Antibody Fv design against a Cro/CI family transcriptional regulator

The binder covered a mostly helical surface near the N terminus of a Cro/CI family transcriptional regulator from Gammaproteobacteria. This surface ran from a group of basic side chains, across an exposed phenylalanine and leucine, through a glycine turn and into the polar start of the next helix.

Target sequence: MNTKQLKRAIFLAGGQTNLAKQVGLSQPYIWNWLNRDRCVPAEFVIPVCKATDWEVTPNQLRPDIYPNQSDGIPTKKSGKAA

Starting Fv: VH: QVQLVQSGAEVKKPGSSVKVSCKASGGSISNLLISWVRQAPGQGLEWMGWILSVLDSENYAQKFQGRVIITADESSNTAYMELNSLKSEDTAVYYCAKAYNFDDENLKDSDNFAFDIWGQGTMVTVSS VL: DIVLTQTPLSLPVSLGDQASISCRSSQSLLSANGETRLHWYLQKPGQSPKLLIYKVSNRYSGVPDRFSGSGSGTDFTLKISRVEAEDLGVYFCSQVGKPFRTTFGAGTKLELK

The two are predicted to dock like this:
Amino acid sequence: MNTKQLKRAIFLAGGQTNLAKQVGLSQPYIWNWLNRDRCVPAEFVIPVCKATDWEVTPNQLRPDIYPNQSDGIPTKKSGKAA
Amino acid sequence: QVQLVQSGAEVKKPGSSVKVSCKASGGSISNLLISWVRQAPGQGLEWMGWILSVLDSENYAQKFQGRVIITADESSNTAYMELNSLKSEDTAVYYCAKAYNFDDENLKDSDNFAFDIWGQGTMVTVSS
Amino acid sequence: DIVLTQTPLSLPVSLGDQASISCRSSQSLLSANGETRLHWYLQKPGQSPKLLIYKVSNRYSGVPDRFSGSGSGTDFTLKISRVEAEDLGVYFCSQVGKPFRTTFGAGTKLELK
Repeated sequence: MNTKQLKRAIFLAGGQTNLAKQVGLSQPYIWNWLNRDRCVPAEFVIPVCKATDWEVTPNQLRPDIYPNQSDGIPTKKSGKAA
Repeated sequence: QVQLVQSGAEVKKPGSSVKVSCKASGGSISNLLISWVRQAPGQGLEWMGWILSVLDSENYAQKFQGRVIITADESSNTAYMELNSLKSEDTAVYYCAKAYNFDDENLKDSDNFAFDIWGQGTMVTVSS
Repeated sequence: DIVLTQTPLSLPVSLGDQASISCRSSQSLLSANGETRLHWYLQKPGQSPKLLIYKVSNRYSGVPDRFSGSGSGTDFTLKISRVEAEDLGVYFCSQVGKPFRTTFGAGTKLELK
């Protein structure tokens, strides 16, 4: 998995501790995603994207879960948010 | 220490485009968050947008969305700001400034994103 | 976007005076992590702006201790304890929002009486 988008999400959120606070975790979880797991867990993909004001998309973080560019992004139409 | 050196003054006609360069030394342009800020004569500072090319990231002020293109070229270590459809109101000094220096340790926290290094400015005059 | 209102727009002083410049934000600048990215710049005539104070109260490298910043939430102040000739120019406050979008106050010109 390419960690560039995770690094970008961390950058946009203002750092690992800042991202952790916004998703309800502590900084060591973010460090482990970046350095140990090299991915974002499925249940945190949407919270992470939201922390970036959707500048980073679910497709960019987990294309294996969100295969289309707009998957998981809120719309004004009902029923598509993951 | 990072230094930013900008291209020289330009005189442009309304409706044309300008591309101002900002060459970095003392660091790789790809790791620098470069913002562009302009100042009309006798006026204040107006932020236009930023680029951080190592992360393929950019953002533009709403006022300039669709008219400004900010790019970076790693091979020349140079950032660019292109402003299209020029009007007389675009007459200003254009500055590039560094707001952030990326590395994996900077992903920890507490970055301020203040503009700590500025280019010398580029006067762009738009007149018929 | 966030609007920063600086007062006064012009501040005439004598050398040695204390000077105080206000910056008020249209909304709170307190971020989720408890930080406030409110910065101050000085632009001397014919020069690029230079960073003075970052994150409300932190002096940038080489900035004399006669400069101090304070404030929270929406109200911020830059103080100069004893104005020197090299301090003359235009002072700008700025804020950095999400995603790192910057706005500036209109500036305060510090000038001799």

All structures were computed, and each verdict rests on a prediction about the interface rather than a measured affinity. Numbering is sequential along each chain, not by an antibody scheme. Binder residues carry VH or VL, and unprefixed residues belong to the target. Each variant was built on and compared with the best design so far, called the reference.

1. Swapping D to F at VH position 111 and P to L at VL position 99 was predicted to be advantageous. In CDR-H3, an aspartate with no lasting contact gave way to a ring lying against F11, G14 and G15. In CDR-L3, the proline had only grazed L12, whereas leucine settled against L12, T52 and E55. Both swaps plausibly buried more nonpolar surface, outweighing the loss of hydrogen bonds from VH D109 to T17. The pair was carried forward.

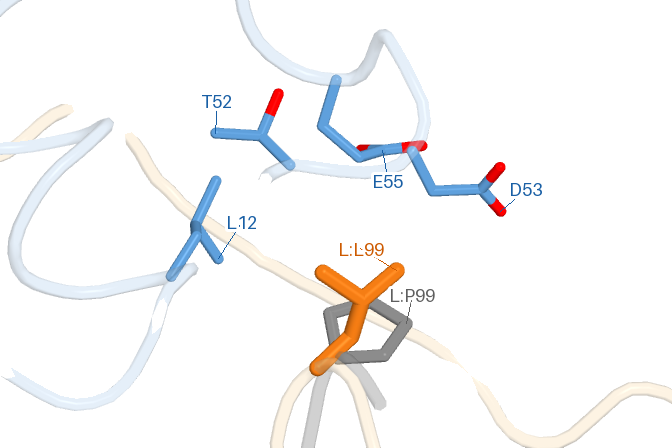
P to L at VL position 99 is shown with the old side chain gray, the new one orange, and target L12, T52, D53 and E55 blue. Only one of the repeated predictions is pictured each time, with dashes for its possible hydrogen bonds; a bond that most other predictions lack is treated as absent in the text.

2. With F to L at VH position 111 and L to P at VL position 99, computed binding went down. The VH leucine reached G14 but neither F11 nor G15, and the restored proline again only brushed L12. Either loss of coverage could have been responsible.

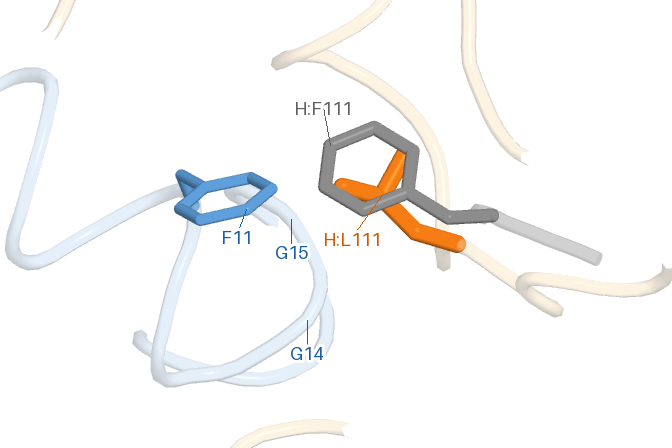
F to L at VH position 111 is shown with target F11, G14 and G15.

3. This variant combined K to F at VH position 108, S to D at VL position 31 and F to N at VL position 100, and computed binding went up. The CDR-H3 lysine had rested against Q16; phenylalanine also reached Q27 and W31 and made a main-chain hydrogen bond with Q16. In CDR-L1, aspartate hydrogen-bonded to N18, where serine had lacked a steady partner. The CDR-L3 asparagine traded ring contacts with F11, L12 and G14 for a hydrogen bond to the F11 backbone. The salt bridge from VH D104 to K7 disappeared. No swap could be credited alone, and all three entered the reference.

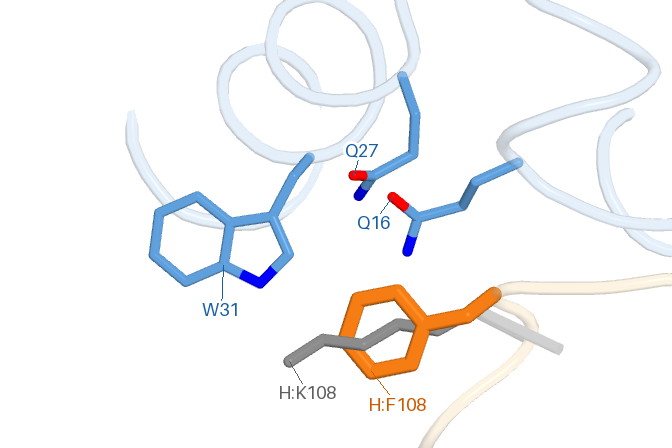
K to F at VH position 108 is shown with target Q16, Q27 and W31.

4. Changing L to Q at VH position 55, in CDR-H2, was predicted to be damaging. Leucine had lain against both K7 and F11, while glutamine kept only K7. A polar amide was probably a poorer neighbor for the aromatic ring.

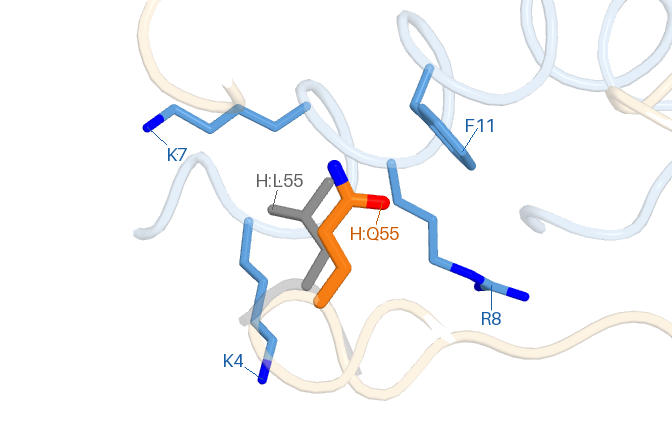
L to Q at VH position 55 is shown with target K4, K7, R8 and F11.

5. After L to M at VH position 55 and F to N at VH position 102, computed binding went down sharply. Methionine kept K7 but lost F11, and the CDR-H3 asparagine also gave up its predecessor's contact with F11. The hydrogen bond from VH S57 to R8 was among others lost. Uncovering F11 from two loops may explain the size of the drop. Since methionine is nonpolar too, leucine's shape may have mattered.

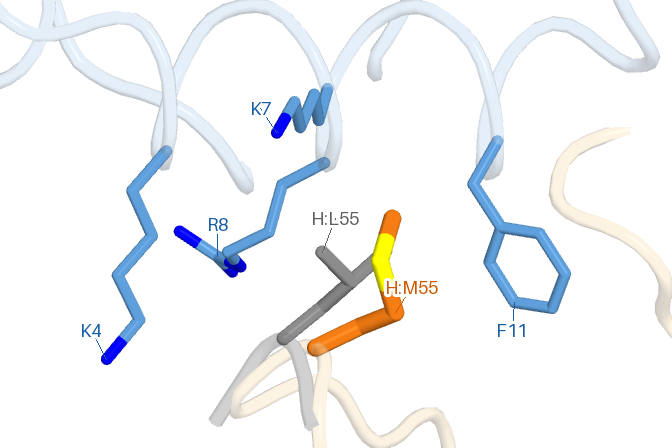
L to M at VH position 55 is shown with target K4, K7, R8 and F11.

6. A swap of F to T at VH position 111 was predicted to be tolerated, with little change, and was not kept. In this reference the ring lay against F11 alone, which threonine scarcely reached. VH L107 shifted its contact from K7 to F11, perhaps compensating.

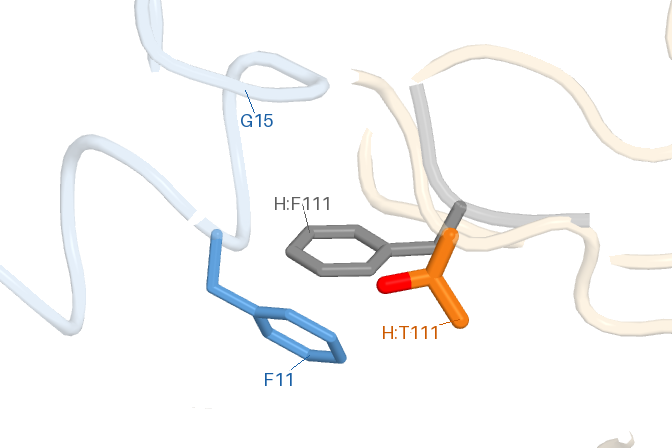
F to T at VH position 111 is shown with target F11 and G15.

7. Together, F to L at VH position 108, D to S at VL position 31 and N to P at VL position 100 were predicted to be damaging. Leucine still touched Q16 but lost the main-chain bond and the reach to Q27 and W31. Serine gave up the hydrogen bond to N18. Proline, which has no hydrogen to donate, sat against F11 and L12 instead of bonding to the F11 backbone. New bonds from VH D109 to the Q16 and T17 backbone apparently did not make up the difference.

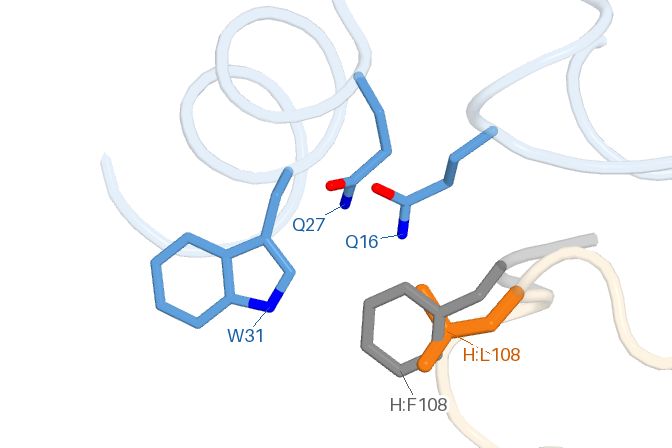
F to L at VH position 108 is shown with target Q16, Q27 and W31.

8. With D to S at VH position 56 and L to F at VL position 99, computed binding went down. The CDR-H2 salt bridge to K4 became a hydrogen bond without the charge pairing. The phenylalanine kept leucine's contacts with L12, T52 and D53 but missed E55, and VL D31 lost its bond to N18. The missing charge, the bulkier ring or both could have been at fault.

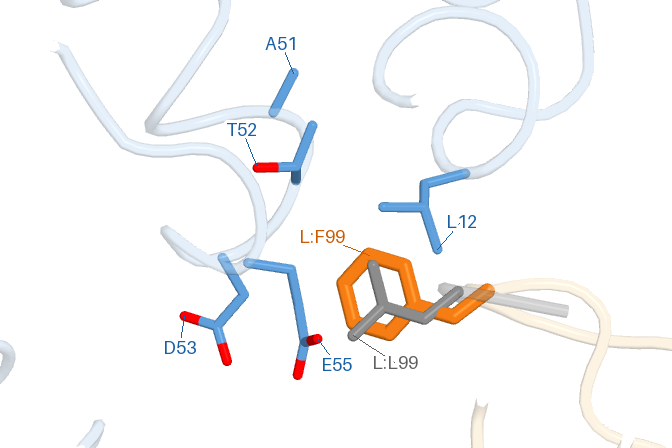
L to F at VL position 99 is shown with target L12, A51, T52, D53 and E55.

9. The swap of D to W at VH position 109 was predicted to be damaging. Aspartate had hydrogen-bonded to T17, whereas tryptophan leaned on Q16 and Q27. Nearby, VH N106 lost its bond to Q16 and VH L107 left I10, suggesting that the large ring disturbed CDR-H3. A small acidic side chain also generally suits the start of a helix, where backbone amides need partners.

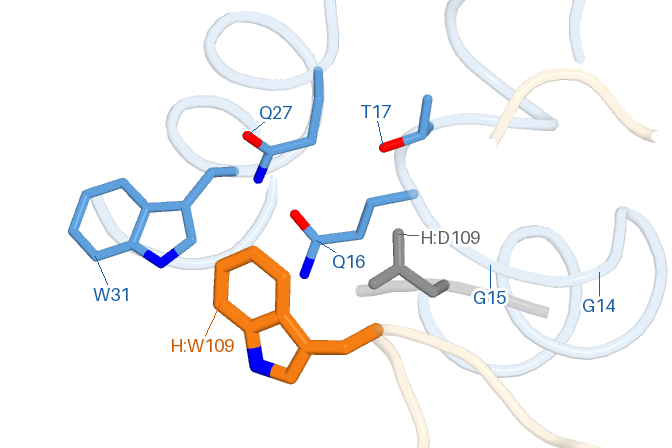
D to W at VH position 109 is shown with target G14 through T17, Q27 and W31.

10. Pairing S to A at VH position 110 with N to Y at VL position 33 left computed binding about level, and the reference stood. Serine had skimmed G14 and N18, while alanine sat against G14 and made a main-chain bond with it. Asparagine had touched T17 and made a backbone hydrogen bond with N18; tyrosine touched both and bonded to the T17 backbone. The contacts did not explain why this fuller interface brought no gain.

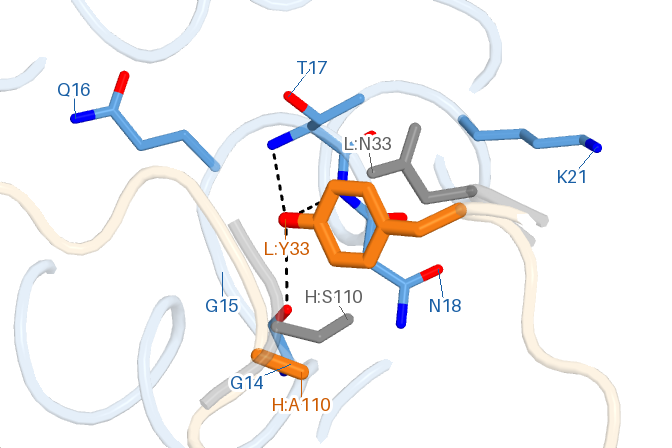
N to Y at VL position 33 and S to A at VH position 110 are shown with target G14 through N18 and K21.

11. On its own, F to N at VH position 108 was predicted to be tolerated, with no clear change, and was not adopted. Asparagine only brushed Q16 and Q27, giving up the ring's closer fit, its reach to W31 and the main-chain bond to Q16. Those contacts therefore seemed dispensable, which pointed indirectly to the VL swaps in variants 3 and 7.

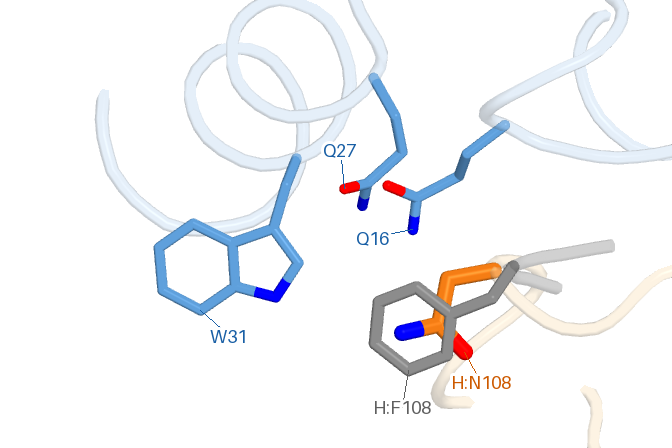
F to N at VH position 108 is shown with target Q16, Q27 and W31.

12. Combining L to Q at VH position 55 with L to I at VH position 107 was predicted to be severely damaging. Glutamine now made only glancing contact with K4, K7, R8 and F11. The CDR-H3 leucine had fitted against K7 and I10 and bonded to the Q16 backbone; isoleucine lost that bond and hardly reached the side chains. The drop exceeded that of variant 4, suggesting that branching close to the backbone fitted poorly here.

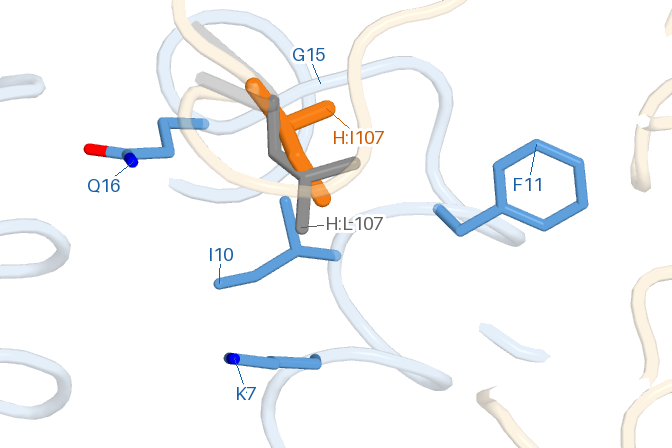
L to I at VH position 107 is shown with target K7, I10, F11, G15 and Q16.

13. The VH swaps V to T at position 54, L to H at position 55 and S to A at position 57 sent computed binding far down. Threonine lost only a faint contact with K4. Histidine stayed against F11 but left K7, and alanine touched R8 and F11 without serine's hydrogen bond to R8. A looser hold of CDR-H2 on the basic patch was a plausible cause.

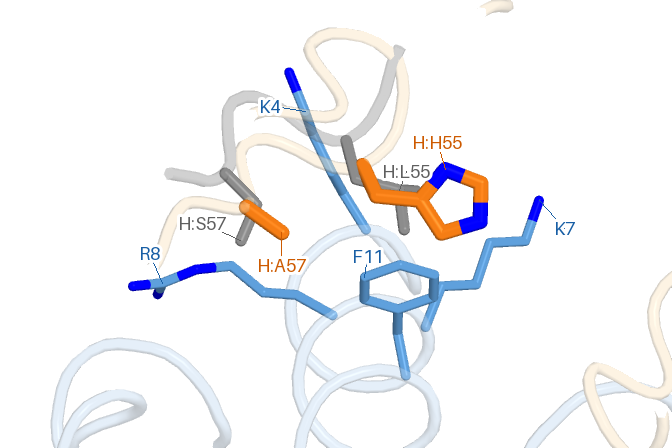
L to H at VH position 55 and S to A at VH position 57 are shown with target K4, K7, R8 and F11.

14. With L to A at VH position 33, in CDR-H1, computed binding went up, and this variant became the reference. Both side chains touched F11. Elsewhere, VH D109 gained a main-chain bond with Q16, and VL A32 lost a backbone hydrogen bond with K21. The smaller residue may have eased crowding around F11, although the contacts did not establish this.

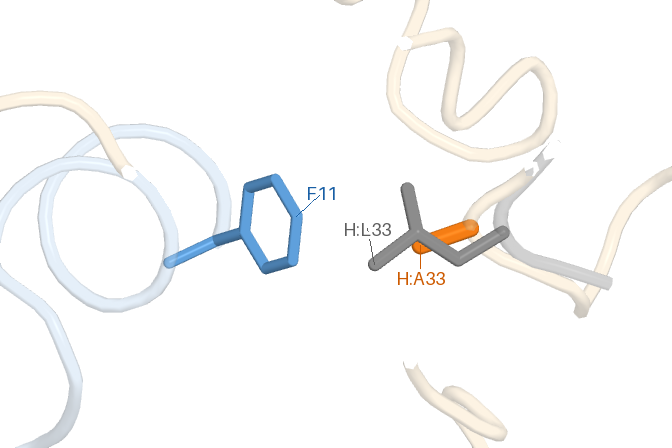
L to A at VH position 33 is shown with target F11.

15. A variant carrying F to L at VH position 111, R to S at VL position 37 and K to R at VL position 98 was predicted to be damaging. Leucine kept F11 and G14 and added a main-chain bond with G14, but lost G15. Serine dropped a slight contact with G14, while the new arginine bonded to the A51 backbone, where lysine had held nothing steadily. VH D109 lost its bond with Q16. These mixed changes identified no clear cause.

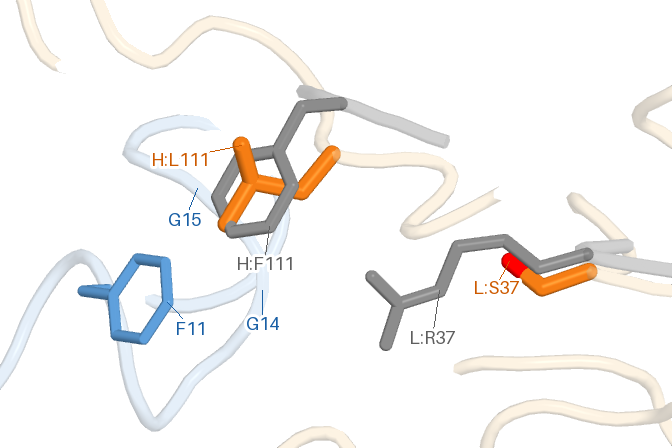
F to L at VH position 111 and R to S at VL position 37 are shown with target F11, G14 and G15.

16. When L to W at VH position 52 accompanied S to E at VH position 57, computed binding went down steeply. Tryptophan touched F11, as leucine had. Glutamate replaced serine's hydrogen bond to R8 with a salt bridge and reached L12, but it also came close to the like-charged E55. Repulsion there, or crowding by the indole, may have outweighed the new ion pair.

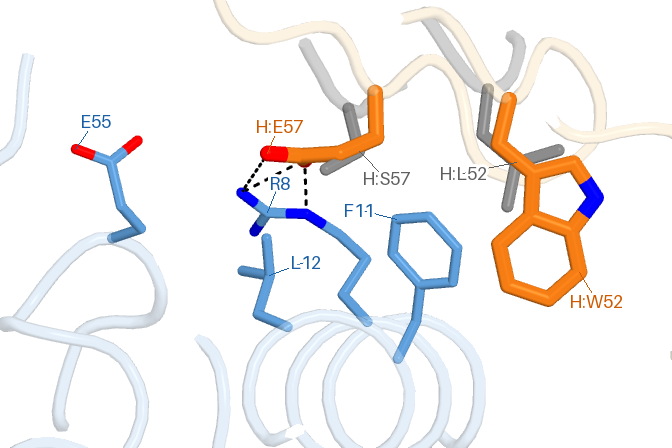
S to E at VH position 57 and L to W at VH position 52 are shown with target R8, F11, L12 and E55.

17. Changing L to R at VH position 52 was predicted to be damaging. Contact with F11 persisted, but the main-chain bonds from VH D109 to Q16 and from VL L99 to L12 vanished, while CDR-H3 gained bonds to T17 and N18. Like the tryptophan before it, arginine may have been too large for this spot, and it also brought charge into a nonpolar cluster.

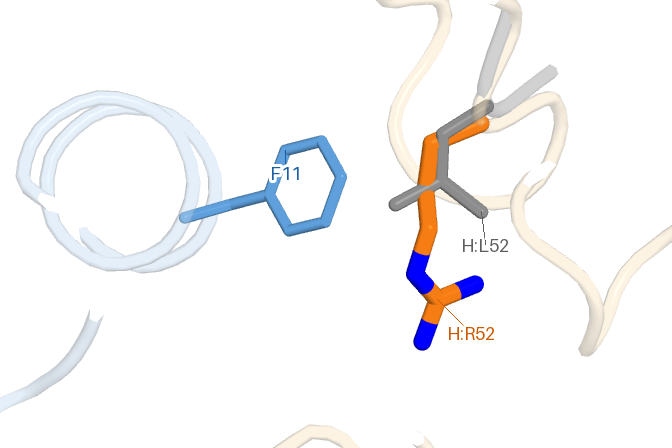
L to R at VH position 52 is shown with target F11.

The best design overall was variant 14, with a confidently modelled interface and computed binding far above that of the start. Its changed residues were VH A33, VH F108, VH F111, VL D31, VL L99 and VL N100.

Final Fv: VH: QVQLVQSGAEVKKPGSSVKVSCKASGGSISNLAISWVRQAPGQGLEWMGWILSVLDSENYAQKFQGRVIITADESSNTAYMELNSLKSEDTAVYYCAKAYNFDDENLFDSFNFAFDIWGQGTMVTVSS VL: DIVLTQTPLSLPVSLGDQASISCRSSQSLLDANGETRLHWYLQKPGQSPKLLIYKVSNRYSGVPDRFSGSGSGTDFTLKISRVEAEDLGVYFCSQVGKLNRTTFGAGTKLELK

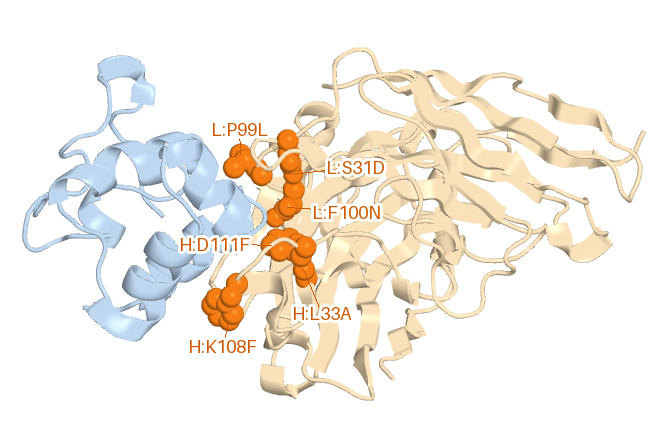
The whole final complex is shown with the target pale blue, the binder pale orange and the side chains that differ from the start as orange spheres.

Above all, the predictions favored a close but uncrowded nonpolar enclosure for F11. In the final model it was formed by the aromatic VH W50, VH Y100, VH F111 and VH F113, the aliphatic VH L52 and VH L107, and the small VH A33. Leucines flanked it, with VH L55 against K7 and VL L99 against L12 and T52.

Around that core, the predictions favored short polar side chains: VH D56 for K4, VH S57 for R8, VL D31 for N18, VL N100 for the F11 backbone, and VH D109 beside Q16 and T17. Most of these preferences came from combined swaps and so remained tentative. The rings of VH F108 and VH F111 could each give way to a small polar residue at little predicted cost.

Single swaps argued against glutamine at VH position 55, arginine at VH position 52 and tryptophan at VH position 109. Combined swaps also cautioned against isoleucine at VH position 107 and an acid near E55. Every large fall in computed binding involved replacing VH L52 or VH L55 along with other residues, so the predictions favored keeping both leucines.